What a Minibinder Needs to Hold a DUF3828 Domain-Containing Protein

The target is a DUF3828 domain-containing protein from Acinetobacter.
Target sequence: MNRLLTSAITLALISTTSLAAPDKQPLEQINFVKKLYMMAVSDRYLGVDILKQNSSSELKQLLSHRDTIALRHNGEMCEWVRNVLIPGNDYDVRVNQMKISALSNGLIRAQGKNFGDSFQVDFKVQCDGKNCQIDDIYIPDSYKKEVMSIVKNNQC
Starting binder, the first incumbent: MEELVKELKKKLKKLMKKDKDEPVYLQVSEEIFDKFMEEVQDELGDHVNFIVINGKYYIGVNSDIDEYALNIFVKEFAKLLKEEEQ

Structure prediction before any mutation:
């Protein structure tokens, strides 16, 4: 067995690994999405609309109109009321096991498991330096388009 | 195995001291990435990140990681490196 060669290869791998820094802009978008999921599973953020709070001005206005329509129909009676970040009514997500990818089309894909069931959400993220906002979410279709339809139809 | 663990820990600590505000990113094979992510221990918590950019797989280790969690990370990462080599 060639232990000197194995040790040299190990040291070379360690040295070159740290030199392969990820591209900064996609990395900032990925970090923003991870933070959203950390908030989503935190008891500190119970009752907080994580999506709306972190949305662009345009999406935030659409979500506010959506919420006005829901209030008129007693909220929970609307079929489109759901958690878009984590599918289902409850969560059991290990955020440190989530895979977050910058796709070639510019979207950020978050993949995780909720109660052992895989889920995937794609984010359109806009960043101005370190300040990031959600412009849209795909599950797998545009949620922004869904909300626009809700607002136009003014129905549950 | 103990030699690899010791060398990895030493290198990581040196890199973490260079910029305490930034994680250290380790570019790895998809196989190591998937295995580490599947087996990640709760003690690692938010100290590690699993990210993919342009088909490249990275495990990020936060520079504020405590000594206990760092020992867990290094042991698990070294194990996977040795298994890949075989």
């Amino acid at each position: 067995m060639n232990r000197l060669l194995t040790s040299a290869i190990t040291l070379a791998l360690i040295s070159t690994t740290s030199l392969a820094a990820p591209d900064k802009q996609p990395l900032e978008q990925i970090n923003f999405v991870k933070k959203l999921y950390m908030m989503a599973v935190s008891d500190r953020y119970l009752g907080v609309d994580i999506l709306k709070q972190n949305s662009s001005s345009e999406l935030k206005q659409l979500l506010s109109h959506r919420d006005t329509i829901a209030l008129r129909h007693n909220g929970e009676m609307c079929e489109w009321v759901r958690n878009v970040l984590i599918p289902g009514n409850d969560y059991d997500v290990r955020v440190n096991q989530m895979k977050i990818s910058a796709l070639s089309n510019g979207l950020i894909r978050a993949q995780g498991k909720n109660f052992g069931d895989s889920f995937q959400v794609d984010f359109k993220v806009q960043c101005d330096g370190k300040n990031c906002q959600i412009d849209d979410i795909y599950i797998p279709d545009s949620y922004k388009k869904e909300v626009m339809s809700i607002v136009k139809n003014n129905q549950c | 195995m103990e030699e690899l663990v010791k060398e990895l820990k030493k290198k990581l600590k040196k890199l973490m001291k260079k910029d305490k505000d930034e994680p250290v990113y380790l570019q790895v094979s998809e196989e190591i990435f998937d295995k580490f992510m599947e087996e990640v221990q709760d003690e690692l918590g938010d100290h590690v990140n699993f990210i993919v950019i342009n088909g490249k797989y990275y495990i990020g280790v936060n520079s504020d990681i405590d000594e206990y969690a760092l020992n867990i990370f290094v042991k698990e990462f070294a194990k996977l490196l040795k298994e890949e080599e075989q």
Every statement about binding here is inferred from computed structures; nothing has been measured.

1. The first candidate carries four replacements in the binder: E38R, Q41M, F50K and I53V. In the incumbent, E38 and Q41 sit at the edge of the contact, E38 near the target's Q97 and Q41 near its R94 and N96. F50, on a strand, packs against N96 and pairs backbone to backbone with I100, while I53 on the same strand packs on P26, L27 and I30. Would you expect this set to destabilise the binder–target complex? Prediction: Yes, the complex is likely destabilised, and by a large margin, so the incumbent stays. The model settles on no reliable pose, so there are no new contacts to read. One likely reason is that F50K puts a charge where an aromatic ring was packing, though four changes came together.

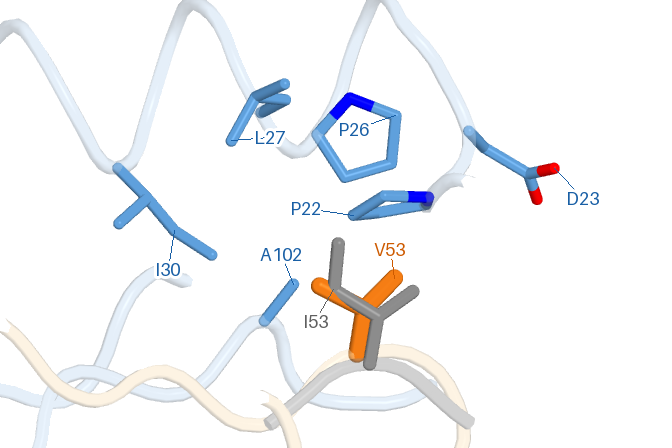
I53V in the binder, with the old side chain in gray, the new one in orange and the target's P22, D23, P26, L27, I30 and A102 in blue. In every panel, a dashed line is a polar contact in that particular model; the description keeps to bonds found in a majority of the models.

2. The next candidate has P23I, D42E and N49D. Binder P23 has no lasting contact with the target. D42 forms a salt bridge with the target's R94, and N49 hydrogen-bonds to K34 and packs on it. Is this variant a stronger binder? Prediction: No, it's a weaker binder, by a plain margin, and the incumbent stays. D49 now makes a salt bridge with K34, but E42 only grazes R94. Perhaps the charge pair gained at one position does not repay the one lost at the other; I23 still touches nothing steadily.

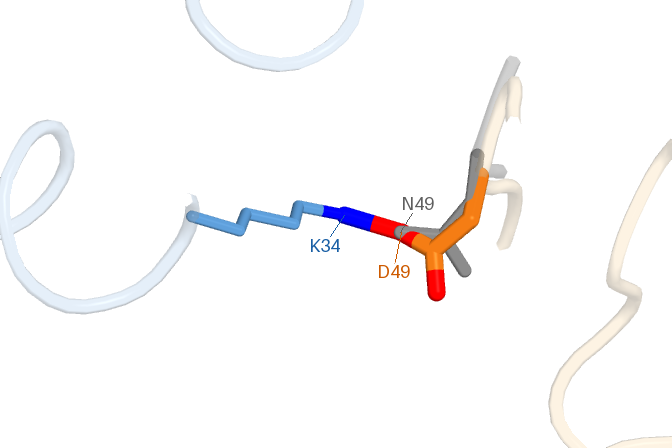
N49D in the binder, facing the target's K34.

3. Now take Y25Q, F50W, I51Y and Y58V. Binder Y25 packs on the target's P22 and L27, and Y58 also packs on P22. F50 packs on N96 and pairs with the backbone of I100, and I51 packs on I30. Does the variant lose affinity for the target? Prediction: Yes, affinity is lost, and heavily; the incumbent stays. The pose is unreliable, so the new contacts are unknown. Two aromatic side chains beside P22 disappear at once, which may matter, but the set cannot be separated.

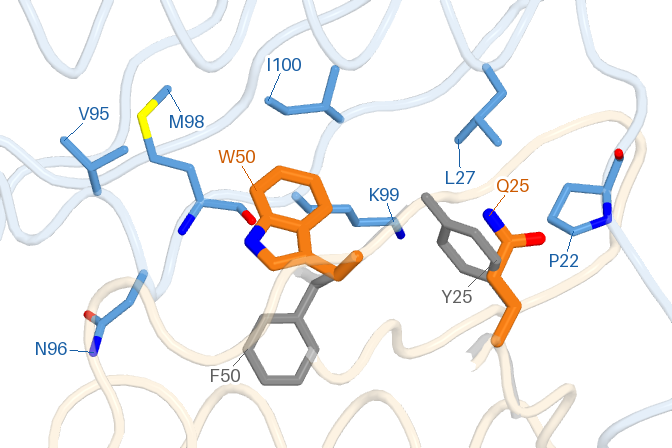
F50W and Y25Q laid onto the earlier design's pose, with the target's P22, L27, V95, N96, M98, K99 and I100.

4. This candidate combines G45A, V52T and L81E. Binder G45 lies close to the target's N96 without really packing. V52 packs on K99 and S101, and its backbone pairs with I100 and A102. L81, on the last helix, has no steady contact. May I ask you to tell me whether the variant binds the target less or more avidly than the incumbent? Prediction: More avidly, by a plain margin, so it becomes the new incumbent. T52 keeps the backbone pairing and adds a hydrogen bond to S101, while E81 hydrogen-bonds to T17 and packs on I14. A45 still only skirts N96 and Q97. The likely gain is polar side chains meeting polar partners, though the three replacements are not tested singly.

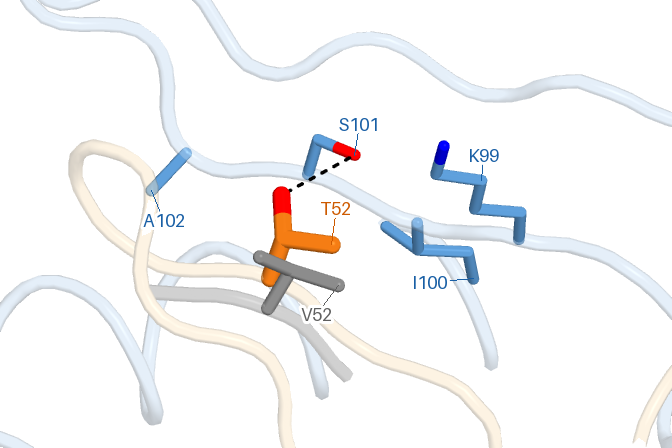
V52T in the binder, beside the target's K99, I100, S101 and A102.

5. Next come L15E, Q27E and E85A. Binder L15 packs on the target's L19, Q27 pairs backbone to backbone with S18, and E85 has no steady contact. In what direction, if any, would these replacements move binding to the target? Prediction: No direction; it stays roughly put, and the incumbent is kept. E15 still packs on L19, E27 keeps its backbone pairing with S18, and A85 touches nothing, as before. The contacts at these positions hardly change, which fits the result.

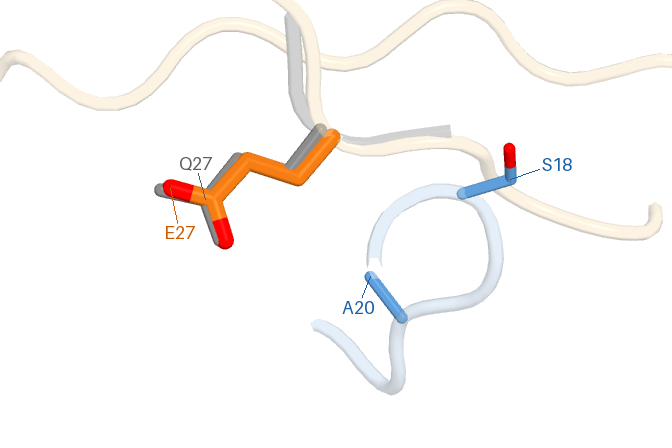
Q27E in the binder, near the target's S18 and A20.

6. Here the replacements are E7L, Y25P and F33Y. Binder E7 comes only marginally near the target's T10, Y25 packs on P22 and L27, and F33 packs on K99. Is binding impaired by this set? Prediction: Yes, impaired, and severely; the incumbent stays. No trustworthy pose emerges. Proline lacks the aromatic ring that Y25 lays against P22 and L27, and it fits poorly within a strand, so Y25P is a plausible contributor, though not a proven one.

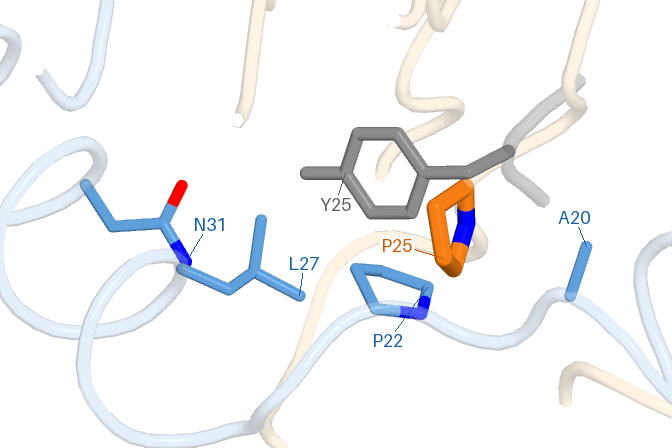
Y25P in the binder, near the target's A20, P22, L27 and N31.

7. Consider L4F, S29G, D42A and F77H. Binder L4 packs on the target's T10, S29 pairs backbone to backbone with T16, D42 holds its salt bridge with R94, and F77 packs on T17. Would you expect this set to destabilise the binder–target complex? Prediction: Yes, the complex is likely destabilised, again by a large margin, and the incumbent stays. The model gives no dependable pose. Alanine cannot form a salt bridge with R94, but whether that loss or another drives the result cannot be told.

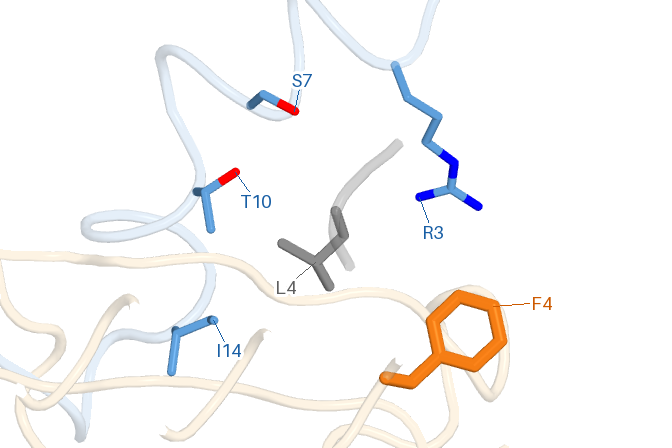
L4F laid onto the earlier design's pose, with the target's R3, S7, T10 and I14.

8. The replacements now are E3K, Y25Q, S29N and I53L. Binder E3 is only loosely near the target's R3 and T6. Y25 packs on P22 and L27, S29 pairs with the backbone of T16, and I53 packs on P22, P26, I30 and A102. Is this variant a stronger binder? Prediction: No, it's a much weaker binder, and the incumbent remains. The pose cannot be trusted, so the new contacts stay unread. Y25Q again gives up an aromatic ring next to P22, a possible cause among four.

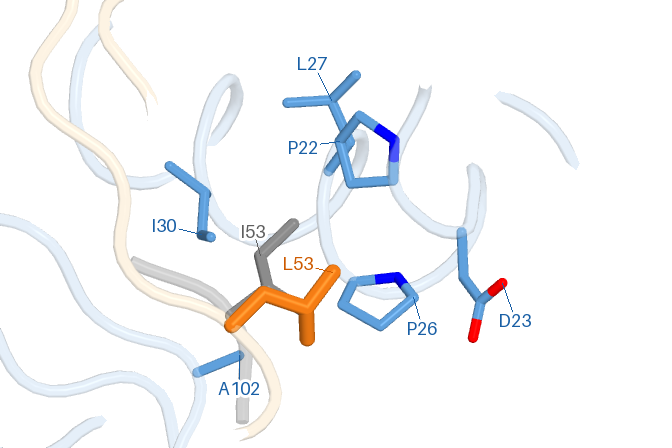
I53L in the binder, near the target's P22, D23, P26, L27, I30 and A102.

9. Try S29Y, V40Q and I53Y. Binder S29 pairs with the backbone of the target's T16, V40 packs on Q97, and I53 packs on P22, P26, I30 and A102. Does the variant lose affinity for the target? Prediction: Yes, affinity is lost, by a wide margin; the incumbent stays. Once more the model commits to no pose. Tyrosine is much bulkier than isoleucine and may not fit where I53 is enclosed by several target residues, but the other two changes may contribute.

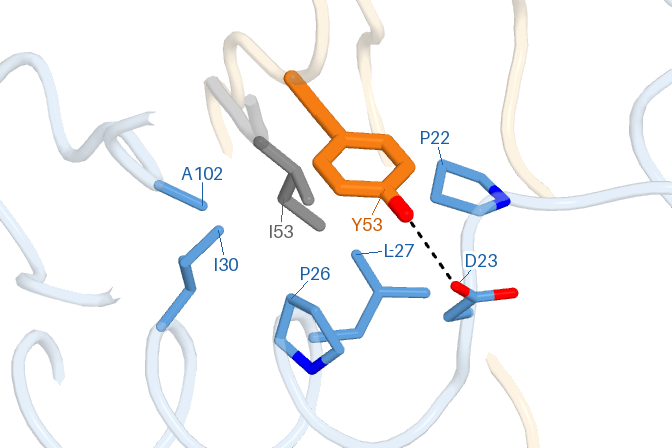
I53Y in the binder, near the target's P22, D23, P26, L27, I30 and A102.

10. This candidate has Y25L, Q27H and V40S. Binder Y25 packs on the target's P22 and L27, Q27 pairs with the backbone of S18, and V40 packs on Q97. May I ask you to tell me whether it binds the target less or more avidly than the incumbent? Prediction: Far less avidly, so the incumbent is unchanged. No pose is reliable enough to describe. Leucine is greasy but not aromatic, so greasiness alone may not replace Y25; the shared blame keeps this tentative.

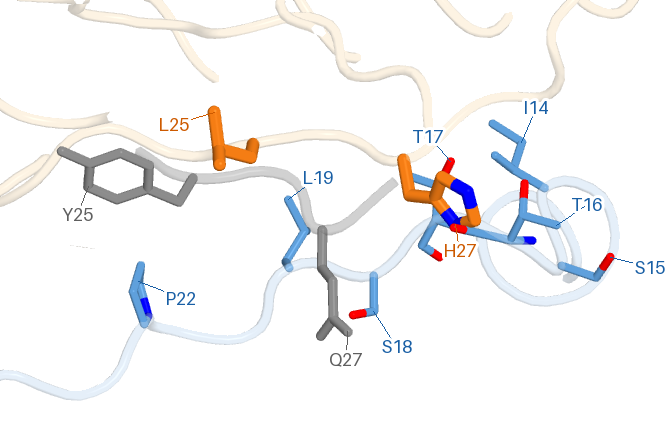
Q27H and Y25L laid onto the earlier design's pose, with the target's I14, S15, T16, T17, S18, L19 and P22.

11. Now E3K joins A45G, T52V and E81L, three replacements that restore the starting residues. Binder E3 is near the target's R3 and T6, and A45 is near N96 and Q97. T52 hydrogen-bonds to S101, packs on it, and pairs with the backbone of I100 and A102. E81 packs on I14 and hydrogen-bonds to T17. In what direction, if any, would this set move binding to the target? Prediction: Downward, by a plain margin; the incumbent stays. V52 keeps the backbone pairing and packs on K99 and S101, but cannot offer S101 a side-chain hydrogen bond, and L81 barely reaches L13. Losing those polar contacts is the likely reason, although K3, now near the like-charged R3, may add to it.

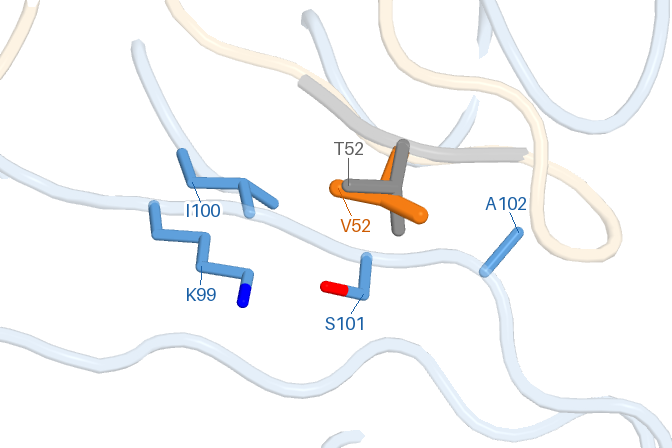
T52V in the binder, beside the target's K99, I100, S101 and A102.

12. The replacements are L4H, I53W and Y58N. Binder L4 packs on the target's T10, I53 on P22, P26, I30 and A102, and Y58 on P22. Is binding impaired by this set? Prediction: Yes, impaired, and greatly; the incumbent stays. The model offers no pose worth reading. All three positions lose the side chain that was packing, and tryptophan is far larger than I53, so a poor fit is likely, though its source is not isolated.

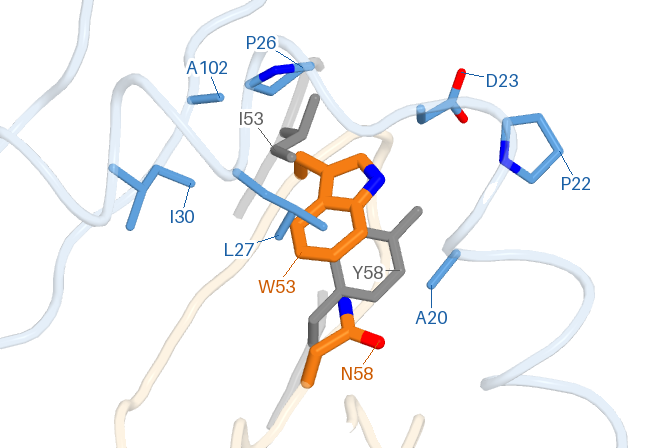
I53W and Y58N in the binder, near the target's A20, P22, D23, P26, L27, I30 and A102.

13. Take Q27Y, A45I and E81T. Binder Q27 pairs with the backbone of the target's S18, A45 lies near N96 and Q97, and E81 packs on I14 and hydrogen-bonds to T17. Would you expect this set to destabilise the binder–target complex? Prediction: Yes, the complex is likely destabilised, by a large margin, and the incumbent stays. I45 actually gains packing on N96 and Q97 and a hydrogen bond from its backbone to N96. Yet Y27 loses the pairing with S18, and T81 touches nothing steadily. Those two losses may outweigh the gain.

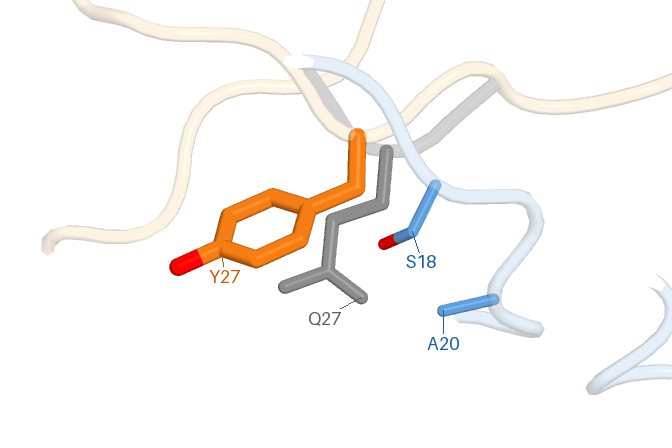
Q27Y in the binder, near the target's S18 and A20.

14. This candidate brings M37H, Q41S, D42P and D46H. Binder M37 packs on the target's K99, Q41 has no steady contact, D42 forms the salt bridge with R94, and D46 hydrogen-bonds to N96. Is the variant a stronger binder? Prediction: Yes, stronger, by a plain margin, and it becomes the incumbent. H37 still packs on K99 and its side chain adds a hydrogen bond to the backbone of Q97. H46 keeps the bond to N96, S41 remains out of contact, and P42 merely skims R94 and Q97. The new bond from H37 may help offset the lost salt bridge, but the four changes share the credit.

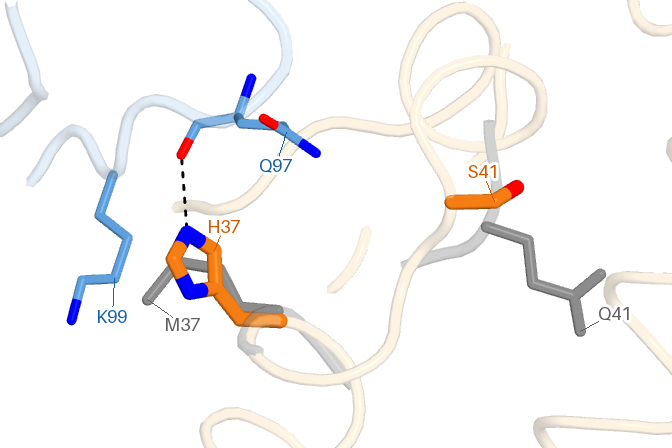
M37H and Q41S in the binder, near the target's Q97 and K99.

15. Next are H37F, H46Y, N49D and E85K. Binder H37 packs on the target's K99 and hydrogen-bonds to the backbone of Q97, H46 hydrogen-bonds to N96, N49 hydrogen-bonds to K34, and E85 has no steady contact. Does the variant lose affinity for the target? Prediction: Yes, affinity is lost, and heavily; the incumbent stays. F37 packs on Q97 and K99 but cannot hydrogen-bond through its side chain, and Y46 only brushes N96. D49 does gain a salt bridge with K34, and K85 comes near S15. The lost polar contacts are a likely part of the reason.

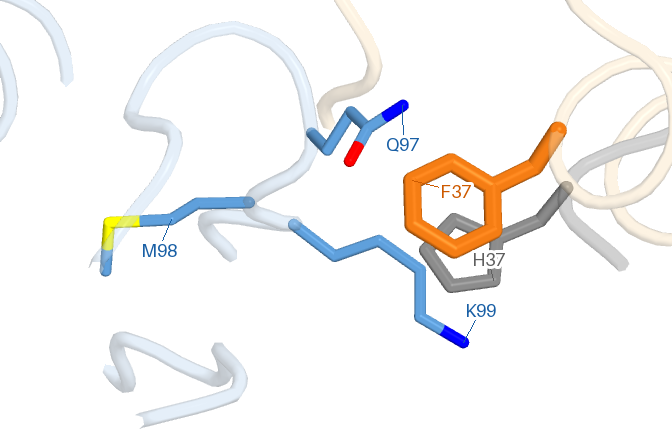
H37F in the binder, near the target's Q97, M98 and K99.

16. The replacements here are K11E, Y25K, I51V and E85Q. Binder K11 and E85 have no steady contact with the target, Y25 packs on P22 and L27, and I51 packs on I30. May I ask you to tell me whether the variant binds the target less or more avidly than the incumbent? Prediction: Far less avidly, so the incumbent holds its place. The pose is too uncertain to show new contacts. Y25K swaps a packing ring for a charged, flexible chain, which is the likeliest suspect but not an isolated one.

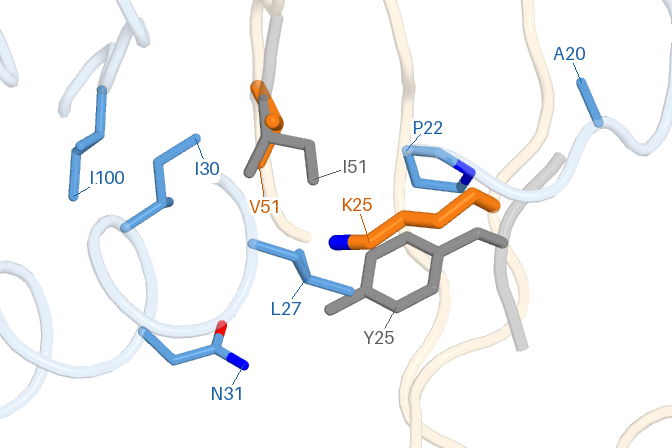
Y25K and I51V in the binder, near the target's A20, P22, L27, I30, N31 and I100.

17. Finally, look at E7R, H37R, I51Y and N54D. Binder E7 has no steady contact, H37 packs on the target's K99 and hydrogen-bonds to the backbone of Q97, I51 packs on I30, and N54 pairs with the backbone of A102. In what direction, if any, would this set move binding to the target? Prediction: Downward, and steeply; the incumbent stays. Yet Y51 packs on L27, I30, N31, K34 and I100 and hydrogen-bonds to N31, and R37 keeps its contacts with Q97 and K99. R7 only nears T10 and L11. D54 loses its pairing with A102, and H46 loses its bond to N96. These losses may contribute, but the contacts do not fully explain so large a drop.

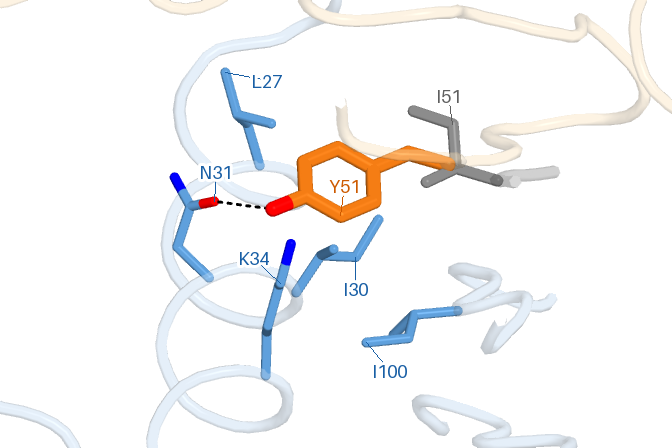
I51Y in the binder, near the target's L27, I30, N31, K34 and I100.

The best design overall is the candidate from paragraph 14, which keeps the three replacements from paragraph 4 and adds four of its own.
Final binder: MEELVKELKKKLKKLMKKDKDEPVYLQVSEEIFDKFHEEVSPELAHHVNFITINGKYYIGVNSDIDEYALNIFVKEFAKLEKEEEQ

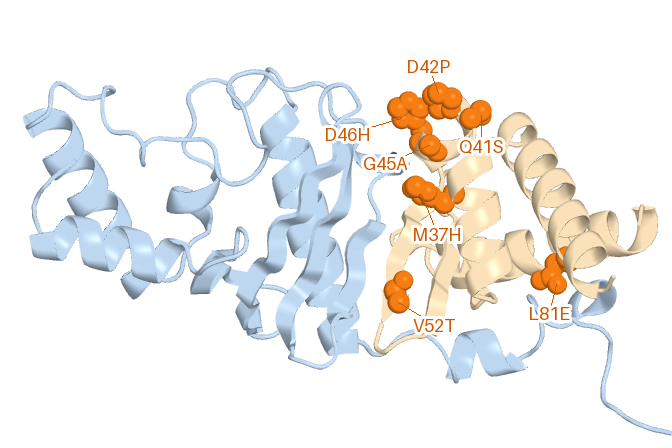
The whole final complex, with the target in pale blue, the binder in pale orange and the side chains that differ from the start as orange spheres.

What, then, does this target want from a binder? The predictions favor a central strand, binder residues 50 to 54, that pairs with the backbone of the target's I100 and A102. Within it, I53 fills a greasy patch formed by P26, L27, I30 and A102. Valine, leucine, tyrosine and tryptophan there all appear in sets predicted to be far worse, so keeping isoleucine is the cautious choice. Keep I51 and F50 too, with the same doubt, since their replacements never came alone. At position 52, next to S101, threonine is favored over valine: the set that brings it in is predicted better, and the set that removes it worse.

Beside P22, the predictions favor aromatic rings at Y25 and Y58. Glutamine, proline, leucine and lysine at 25 all belong to sets that fall sharply, but always in company.

Near Q97, K99 and N96, histidines at 37 and 46 suit the modelled surface, offering polar contact as well as packing at 37. Phenylalanine and arginine at 37 both sit in much weaker sets. At 49, asparagine facing K34 is the safer choice, because aspartate gains a salt bridge there yet appears only in sets predicted to be weaker. The salt bridge from D42 to R94 looks dispensable, since the best design lacks it.

What should be avoided? Charge or excess bulk in the greasy patch, the loss of backbone pairing along the strands, and the assumption that more contacts mean tighter predicted binding.